# Refining a nanobody against a ketosteroid isomerase-like protein

The target is a ketosteroid isomerase-like protein from Cyclobacteriaceae: MKNSIFLLLLLSIAGCATESRYTQQSAEIDSIKAAIGHYVNGDWDAYSANYADGATIFFNATEENPATVAETIAAQKLSIEPLSTYSFDRDKEDLEMVVTDEGETWVNYWGTWKGTLAATGEEFVIPVHLTYQFVDGKVVKAYGYWNNTAIQMALMELQEASEMAAMETSE

The starting binder is a nanobody (VHH): QVQLVESGGGLVQPRGSLRLSCAASGFFISNYIMSWYRQAPGKEREMVSTIKSSDGSTNYSDSVKGRFTISRDNAKNTVYLHMNSLKPEDTAVYYCNAFSMWDNPWGQGTQVTVSS

Predicted structure:
Amino acid sequence: MKNSIFLLLLLSIAGCATESRYTQQSAEIDSIKAAIGHYVNGDWDAYSANYADGATIFFNATEENPATVAETIAAQKLSIEPLSTYSFDRDKEDLEMVVTDEGETWVNYWGTWKGTLAATGEEFVIPVHLTYQFVDGKVVKAYGYWNNTAIQMALMELQEASEMAAMETSE
Amino acid sequence: QVQLVESGGGLVQPRGSLRLSCAASGFFISNYIMSWYRQAPGKEREMVSTIKSSDGSTNYSDSVKGRFTISRDNAKNTVYLHMNSLKPEDTAVYYCNAFSMWDNPWGQGTQVTVSS
């Protein structure tokens, strides 16, 4: 009887102690995996559905430069126009969910973006870090960080070549 | 080098007109959301107008609707702001901005002064 009560108390303590503030599996994590898929497939309505109304997005941006979901989608659509292919490596992505001391829920994503410039066939591999605050199953705030130097330089070279070609034609 | 260069600012009388230009280099404006912002002394920068240079769709702040027109010429890699019926409250430094997932450059600004 004393050993049975002690065992029940240990099971009760283990049951009460368990809500880790860290996990690698959650509905919120699944929502981010789905959003990456929606971006790759161009399913922008489904992409938008992950976000709460009035969500703020800071992709390579300071806190003074928030974007709306609609502005972000428009920019994403425009950014892929010069590409023949673009994707994320789904085999090598890492995700985690944490709950902060203040009770905020954040999903962190590490992955690799890959794209091919249509005009030249040049391939780009860009490590990407994304982080998302969730409230009631929707993203309310997002941050993104990646290095654009190689693709920016390649796009700049295309534009400069286009200007040179246009000048020759008008002469 | 990525660059935005504004021009066409100046002193104008009330109800006058100006055309601002923003010449872009180092990127194609057709791949960006192009915008005009303005900042009056002691005020925060505010959006004036945007254009998606790929399809030409536009948006305007309420303070300029019906008076200002944004346009683009993708072949010249240039965005314009046609300002009509100018008011003293339009006095500001006007900035060109380009927004994409790759970068978000700003011009240095051009001063518009509407004398009262």
């Amino acid at each position: 009887m004393k050993n049975s009560i002690f065992l029940l108390l240990l099971l009760s303590i283990a049951g009460c102690a368990t809500e880790s503030r860290y996990t690698q599996q959650s509905a919120e994590i699944d929502s981010i995996k789905a959003a990456i898929g929606h971006y790759v497939n161009g399913d922008w309505d489904a992409y938008s559905a992950n976000y709460a109304d009035g969500a703020t997005i800071f992709f390579n941006a300071t806190e003074e430069n928030p974007a709306t979901v609609a502005e972000t989608i428009a920019a994403q659509k425009l950014s892929i126009e010069p590409l023949s292919t673009y994707s994320f490596d789904r085999d090598k992505e890492d995700l985690e969910m944490v709950v902060t001391d203040e009770g905020e829920t954040w999903v962190n994503y590490w992955g690799t973006w890959k794209g091919t410039l249509a005009a030249t066939g040049e391939e780009f591999v860009i490590p990407v870090h994304l982080t998302y605050q969730f409230v009631d199953g929707k993203v309310v705030k997002a941050y993104g960080y990646w290095n654009n130097t190689a693709i920016q330089m390649a796009l700049m070279e295309l534009q400069e070549a286009s200007e040179m070609a246009a000048m020759e034609t008008s002469e | 080098q990525v660059q935005l260069v504004e021009s066409g600012g100046g002193l104008v009388q009330p109800r006058g007109s100006l055309r601002l230009s923003c010449a872009a280099s180092g990127f194609f404006i057709s791949n960006y959301i192009m915008s005009w912002y303005r900042q009056a002394p002691g005020k925060e920068r505010e959006m004036v107008s945007t254009i998606k240079s790929s399809d030409g769709s536009t948006n305007y702040s309420d303070s300029v609707k019906g008076r200002f027109t944004i346009s683009r010429d993708n072949a010249k890699n240039t965005v314009y702001l046609h300002m009509n019926s100018l008011k003293p409250e339009d006095t500001a430094v006007y900035y060109c901005n380009a927004f994409s997932m790759w970068d978000n450059p700003w011009g240095q600004g051009t001063q518009v002064t509407v004398s009262s």

Residues are numbered sequentially along each chain, without an antibody numbering scheme. The site consists mainly of two helical stretches of the target, E71 to E81 and N148 to S162, together with strand residues F59 and W113 and loop residue W146. The nanobody meets the first stretch with all three CDR loops, and the second with CDR1, CDR3 and its N-terminus.

All structures and outcomes here are computed, with each sequence change judged by how its predicted interface scores rather than by experiment. Each mutant is made from and compared with the incumbent, the best design so far.

## M101S

In the binder's CDR3, M101 rests against target F59, A75, Q76, S79 and W146, while its backbone hydrogen-bonds to W146 and N148. With serine here, the mutant ranks far lower and has no reliably predicted pose. Serine is probably too short and polar to fill this partly aromatic space.

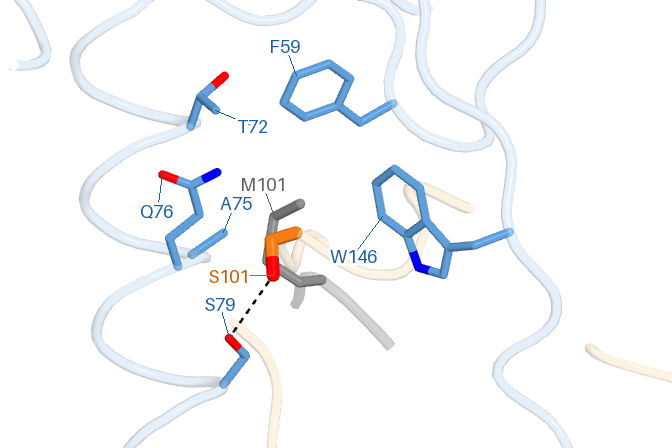
M101S, with the old side chain in gray, the new one in orange, and target F59, A75, Q76, S79 and W146 in blue. The close-ups each come from a single predicted structure, whose polar contacts are dashed; the description keeps to bonds found in a majority of the models.

## F28T

F28 in CDR1 lies against target L158, Q159 and S162. The threonine mutant is far inferior by the score, and its placement on the target is uncertain. A small, branched side chain likely cannot cover the helix surface as the ring does.

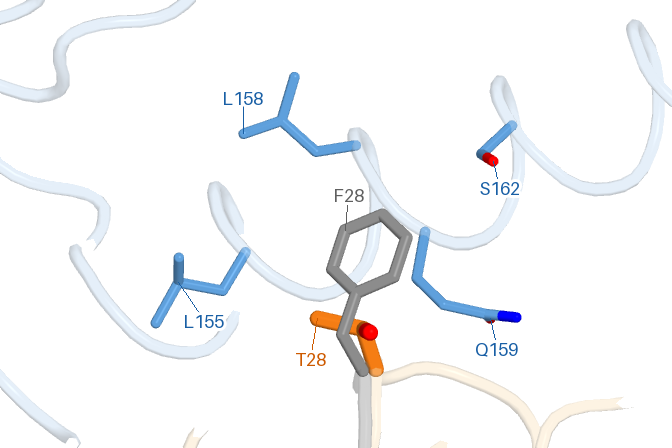
F28T, overlaid on the earlier pose, beside target L155, L158, Q159 and S162.

## G26I

G26 in CDR1 makes a backbone hydrogen bond to target Q159. Isoleucine ranks far lower, with no trustworthy pose. A bulky branch next to the backbone may crowd this close approach or disfavor a loop shape that glycine allows.

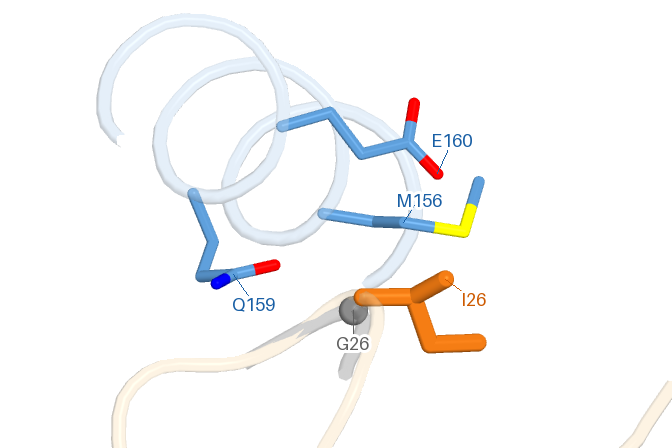
G26I, superimposed on the earlier pose, near target M156, Q159 and E160.

## I33G

The binder's I33, also in CDR1, covers target A74 and A75. Replacing it with glycine drops the mutant far below the incumbent and leaves the complex poorly defined. These small alanines probably need a nonpolar side chain to reach them, and glycine may also loosen the binder's backbone.

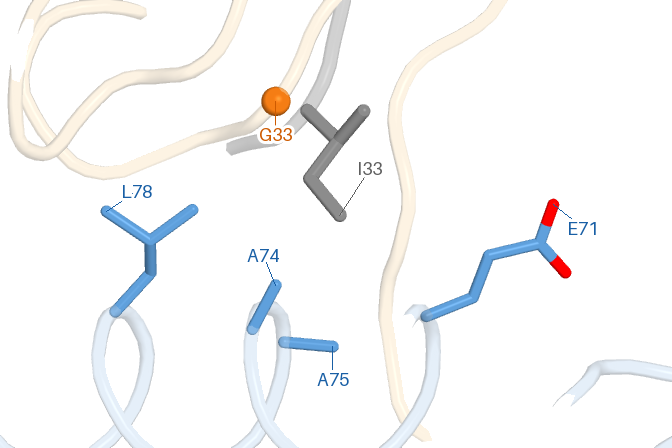
I33G, laid onto the earlier pose, with target E71, A74, A75 and L78.

## I33L/S54R

This mutant replaces both I33, over target A74 and A75, and S54 in CDR2, which only grazes target L78 and E81. It ranks far lower. No dependable pose emerges to explain why, and neither replacement can be blamed individually.

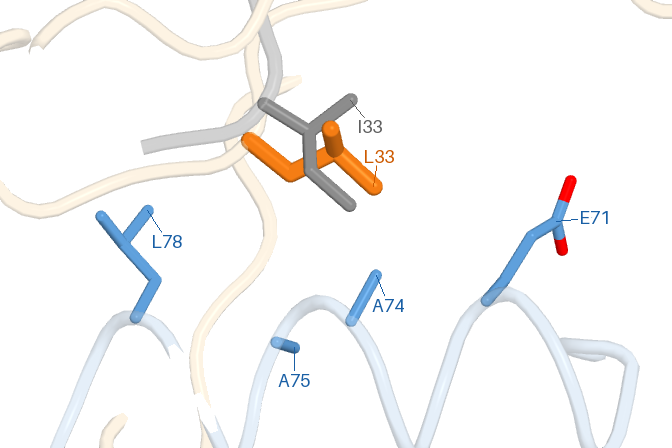
The I33L replacement beside target E71, A74, A75 and L78.

## I33M/F99V

The binder's I33 and its CDR3 residue F99 both touch target A75, and I33 also meets A74. The double mutant is far inferior by the score and cannot be placed with confidence. Reshaping two side chains over one patch may spoil their joint fit, though their separate effects are unknown.

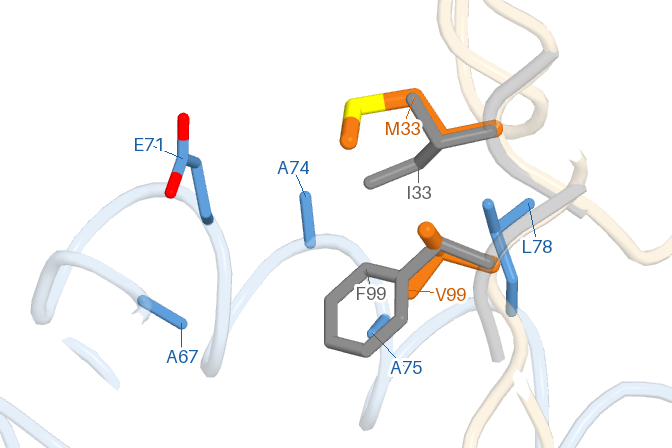
I33M/F99V, overlaid on the earlier pose, with target A67, E71, A74, A75 and L78.

## F28R/I33L

Here F28, against target L158, Q159 and S162, becomes arginine, while I33, against target A74 and A75, becomes leucine. The pair ranks far lower, again without a reliable pose. Losing the ring is a plausible cause given F28T, but this mutant does not isolate it.

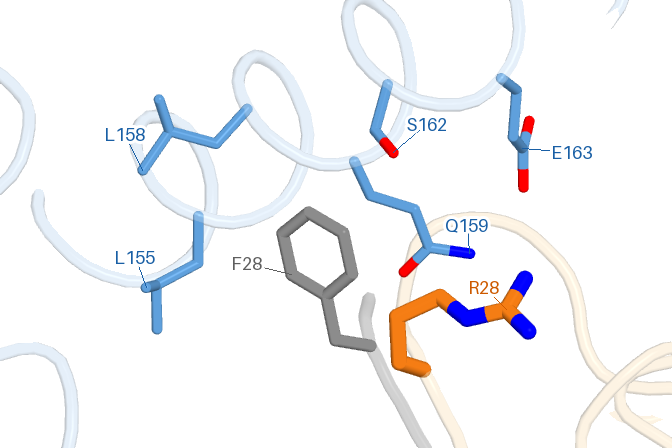
The F28R replacement near target L155, L158, Q159, S162 and E163.

## G26K

Lysine now takes the place of G26, whose backbone bonds to target Q159. The mutant ranks lower. K26 touches target M156 and forms a salt bridge with E160, but the binder's Q1 loses its backbone hydrogen bond to that same glutamate. A side chain here seems to disturb its surroundings by more than the new charge pair repays.

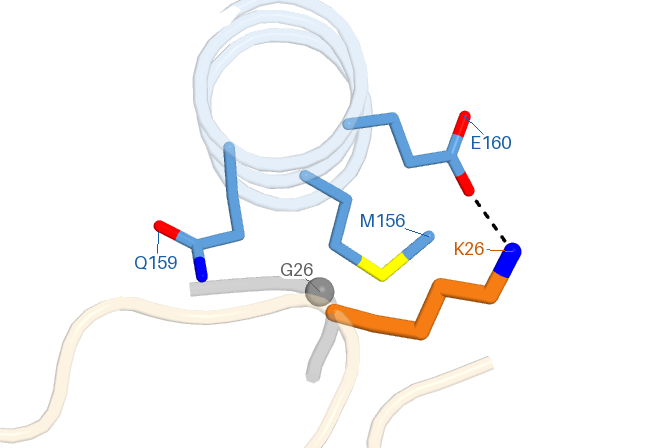
G26K with target M156, Q159 and E160.

## K52N

K52 in CDR2 leans on target A74. With asparagine, the mutant ranks far higher and becomes the incumbent.

N52 itself only brushes target A74 and L78, and the new contacts appear elsewhere. Binder N31 hydrogen-bonds to target E81, binder S54 settles against L78, and the backbone of binder M101 bonds to S79. Removing a long, charged side chain may let the surrounding loops sit better on the helix, so it pays to look beyond the replaced residue.

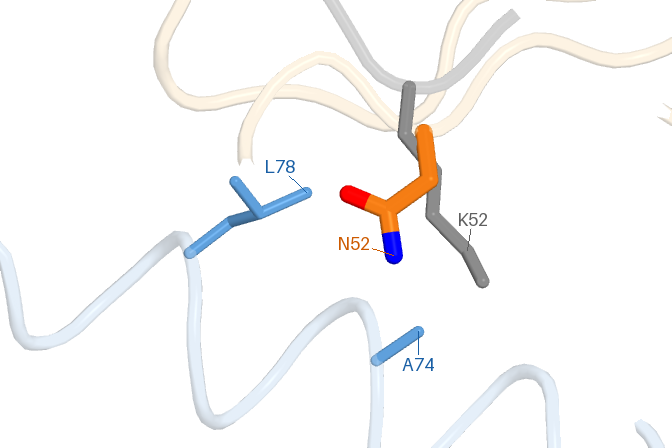
K52N beside target A74 and L78.

## S100D

S100 in CDR3 makes only glancing contact with target A75 and S79. Aspartate is far inferior by the score to the K52N incumbent and yields no credible pose. A likely reason is the cost of burying a negative charge without a partner. Light contact need not mean there is room for change.

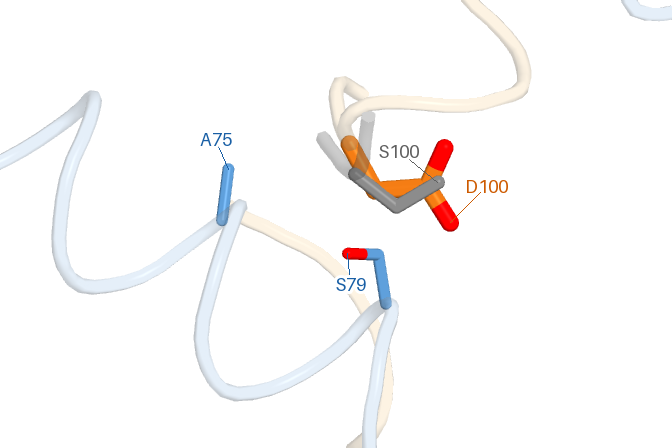
S100D beside target A75 and S79.

## M101N

In the incumbent, M101 nestles among target F59, A75, Q76 and S79, with backbone hydrogen bonds to S79 and N148. The asparagine mutant ranks far lower, and its pose is uncertain. Asparagine and serine both retain the backbone groups, so their shared result suggests that methionine's long, nonpolar side chain holds this segment in place.

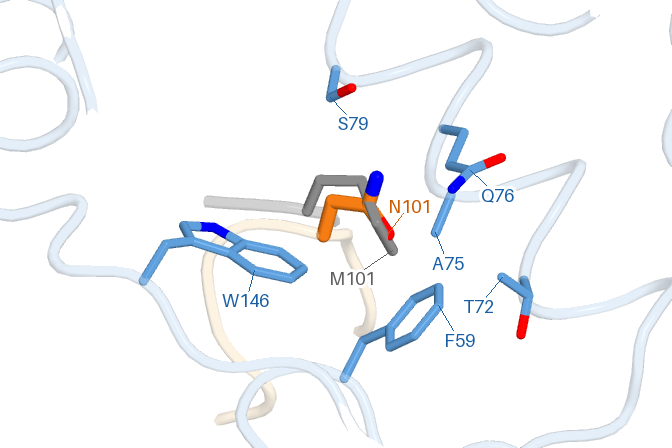
M101N among target F59, T72, A75, Q76, S79 and W146.

## F28L

Leucine keeps a hydrophobic side chain where the binder's F28 meets target L158, Q159 and S162. This mutant ranks far below the incumbent and has no well-defined placement. Hydrophobicity alone appears insufficient, and the size or flat face of the ring probably matters.

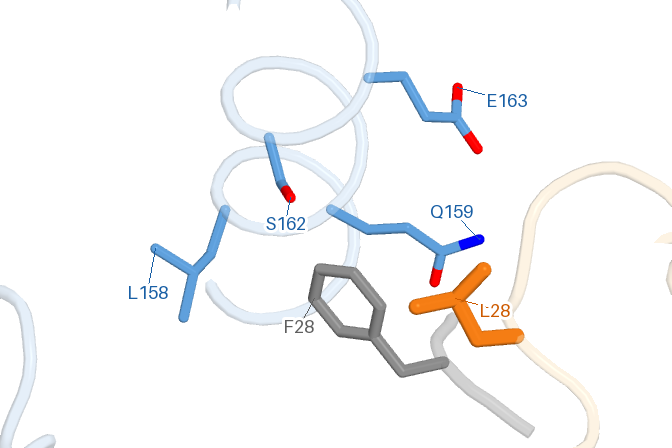
F28L next to target L158, Q159, S162 and E163.

## N31G

N31 in CDR1 hydrogen-bonds to target E81 and sits against P82. Glycine is inferior by the score. G31 gives up both contacts and merely skims target L78 and S79, which suggests that a side chain is useful for reaching the end of this helix.

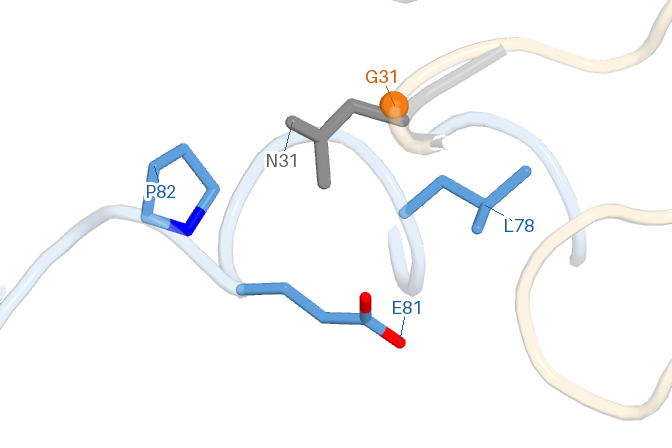
N31G near target L78, E81 and P82.

## I33L

The binder's I33 now contacts target E71, A74 and A75. Leucine, introduced alone, ranks higher and is carried forward with K52N.

L33 lies against E71 and A74 but no longer A75, so the contacts do not readily explain the gain. Its different branching may simply fit better. Both earlier mutants containing I33L carried a second replacement and still had K52, and either difference could account for their low rank.

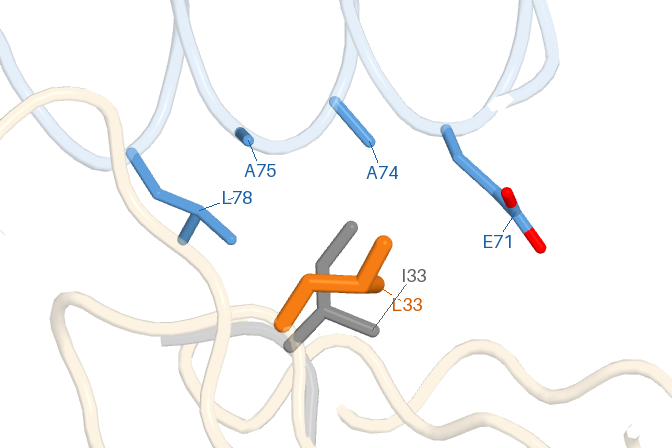
I33L with target E71, A74, A75 and L78.

## N31F

In the I33L/K52N incumbent, N31 still touches target P82 but no longer hydrogen-bonds to E81. Phenylalanine ranks about level with it, and asparagine stays. F31 lies against both E81 and P82. Taken with N31G, this suggests that reaching P82 matters more than the chemistry of the side chain that does so.

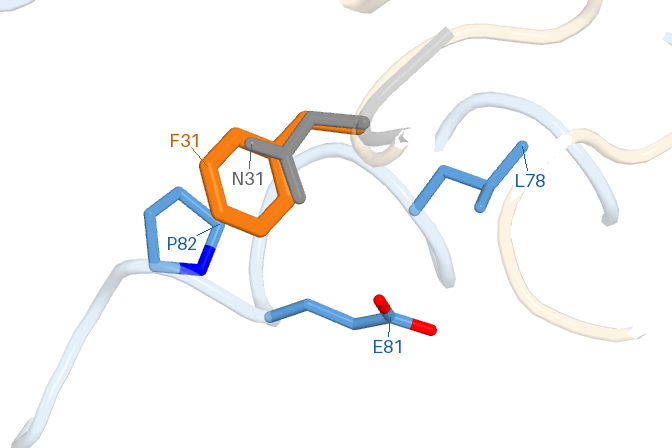
N31F beside target L78, E81 and P82.

## S54K/D103G

The binder's S54 now hydrogen-bonds to target E81, while D103 in CDR3 touches and hydrogen-bonds to target Q152. The double mutant is superior by the score and becomes the incumbent.

K54 runs along target L78 and forms a salt bridge with E81, an arrangement suited to lysine's nonpolar stem and charged tip. G103 has only faint contact with target N148 and Q152, and binder S100 gains a hydrogen bond to S79. The salt bridge may help, as may a more flexible CDR3 or one less negative charge facing an acidic target. The credit cannot be divided between the two replacements.

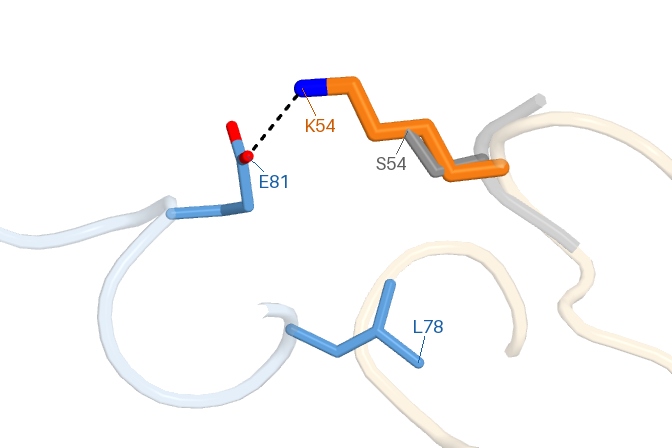
The S54K replacement with target L78 and E81.

## The final design: I33L/K52N/S54K/D103G

The best design overall ranks far higher than the start and has a confidently predicted interface: QVQLVESGGGLVQPRGSLRLSCAASGFFISNYLMSWYRQAPGKEREMVSTINSKDGSTNYSDSVKGRFTISRDNAKNTVYLHMNSLKPEDTAVYYCNAFSMWGNPWGQGTQVTVSS

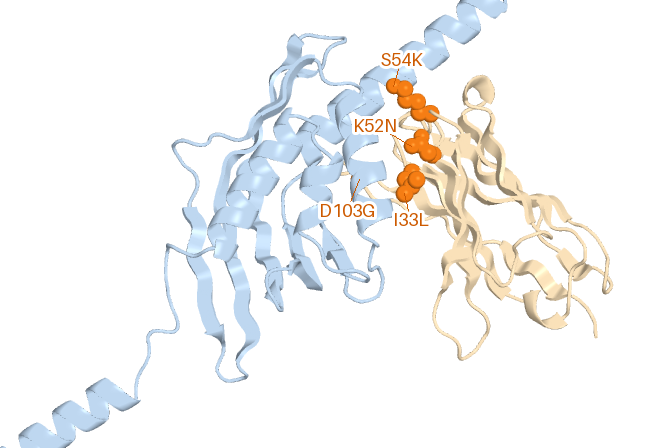
The final complex, with the target in pale blue, the binder in pale orange and the side chains that differ from the start as orange spheres.

## What this target wants from a binder

The predictions favor a hydrophobic center supplied by CDR3. Binder M101 reaches target F59 and W146, and its neighbor W102 contacts W113, I151 and L155, with backbone hydrogen bonds supporting both. F99 covers target A67, E71 and A75. The case for methionine comes from single replacements, whereas W102 is never varied and F99 changes only in a pair. In CDR1, the predictions favor phenylalanine at 28, against target L158, Q159 and S162, and glycine at 26.

Along the target's E71 to E81 helix, the preferred binder residues are leucine at 33, asparagine over lysine at 52, and a side chain at 31 that reaches P82. Lysine at 54, facing target E81, is favored in combination with glycine at 103.

For predicted binding, the changes to avoid are shorter polar residues at 101, loss of the ring at 28, bulky side chains at 26, aspartate at 100, and glycine at 31 or 33.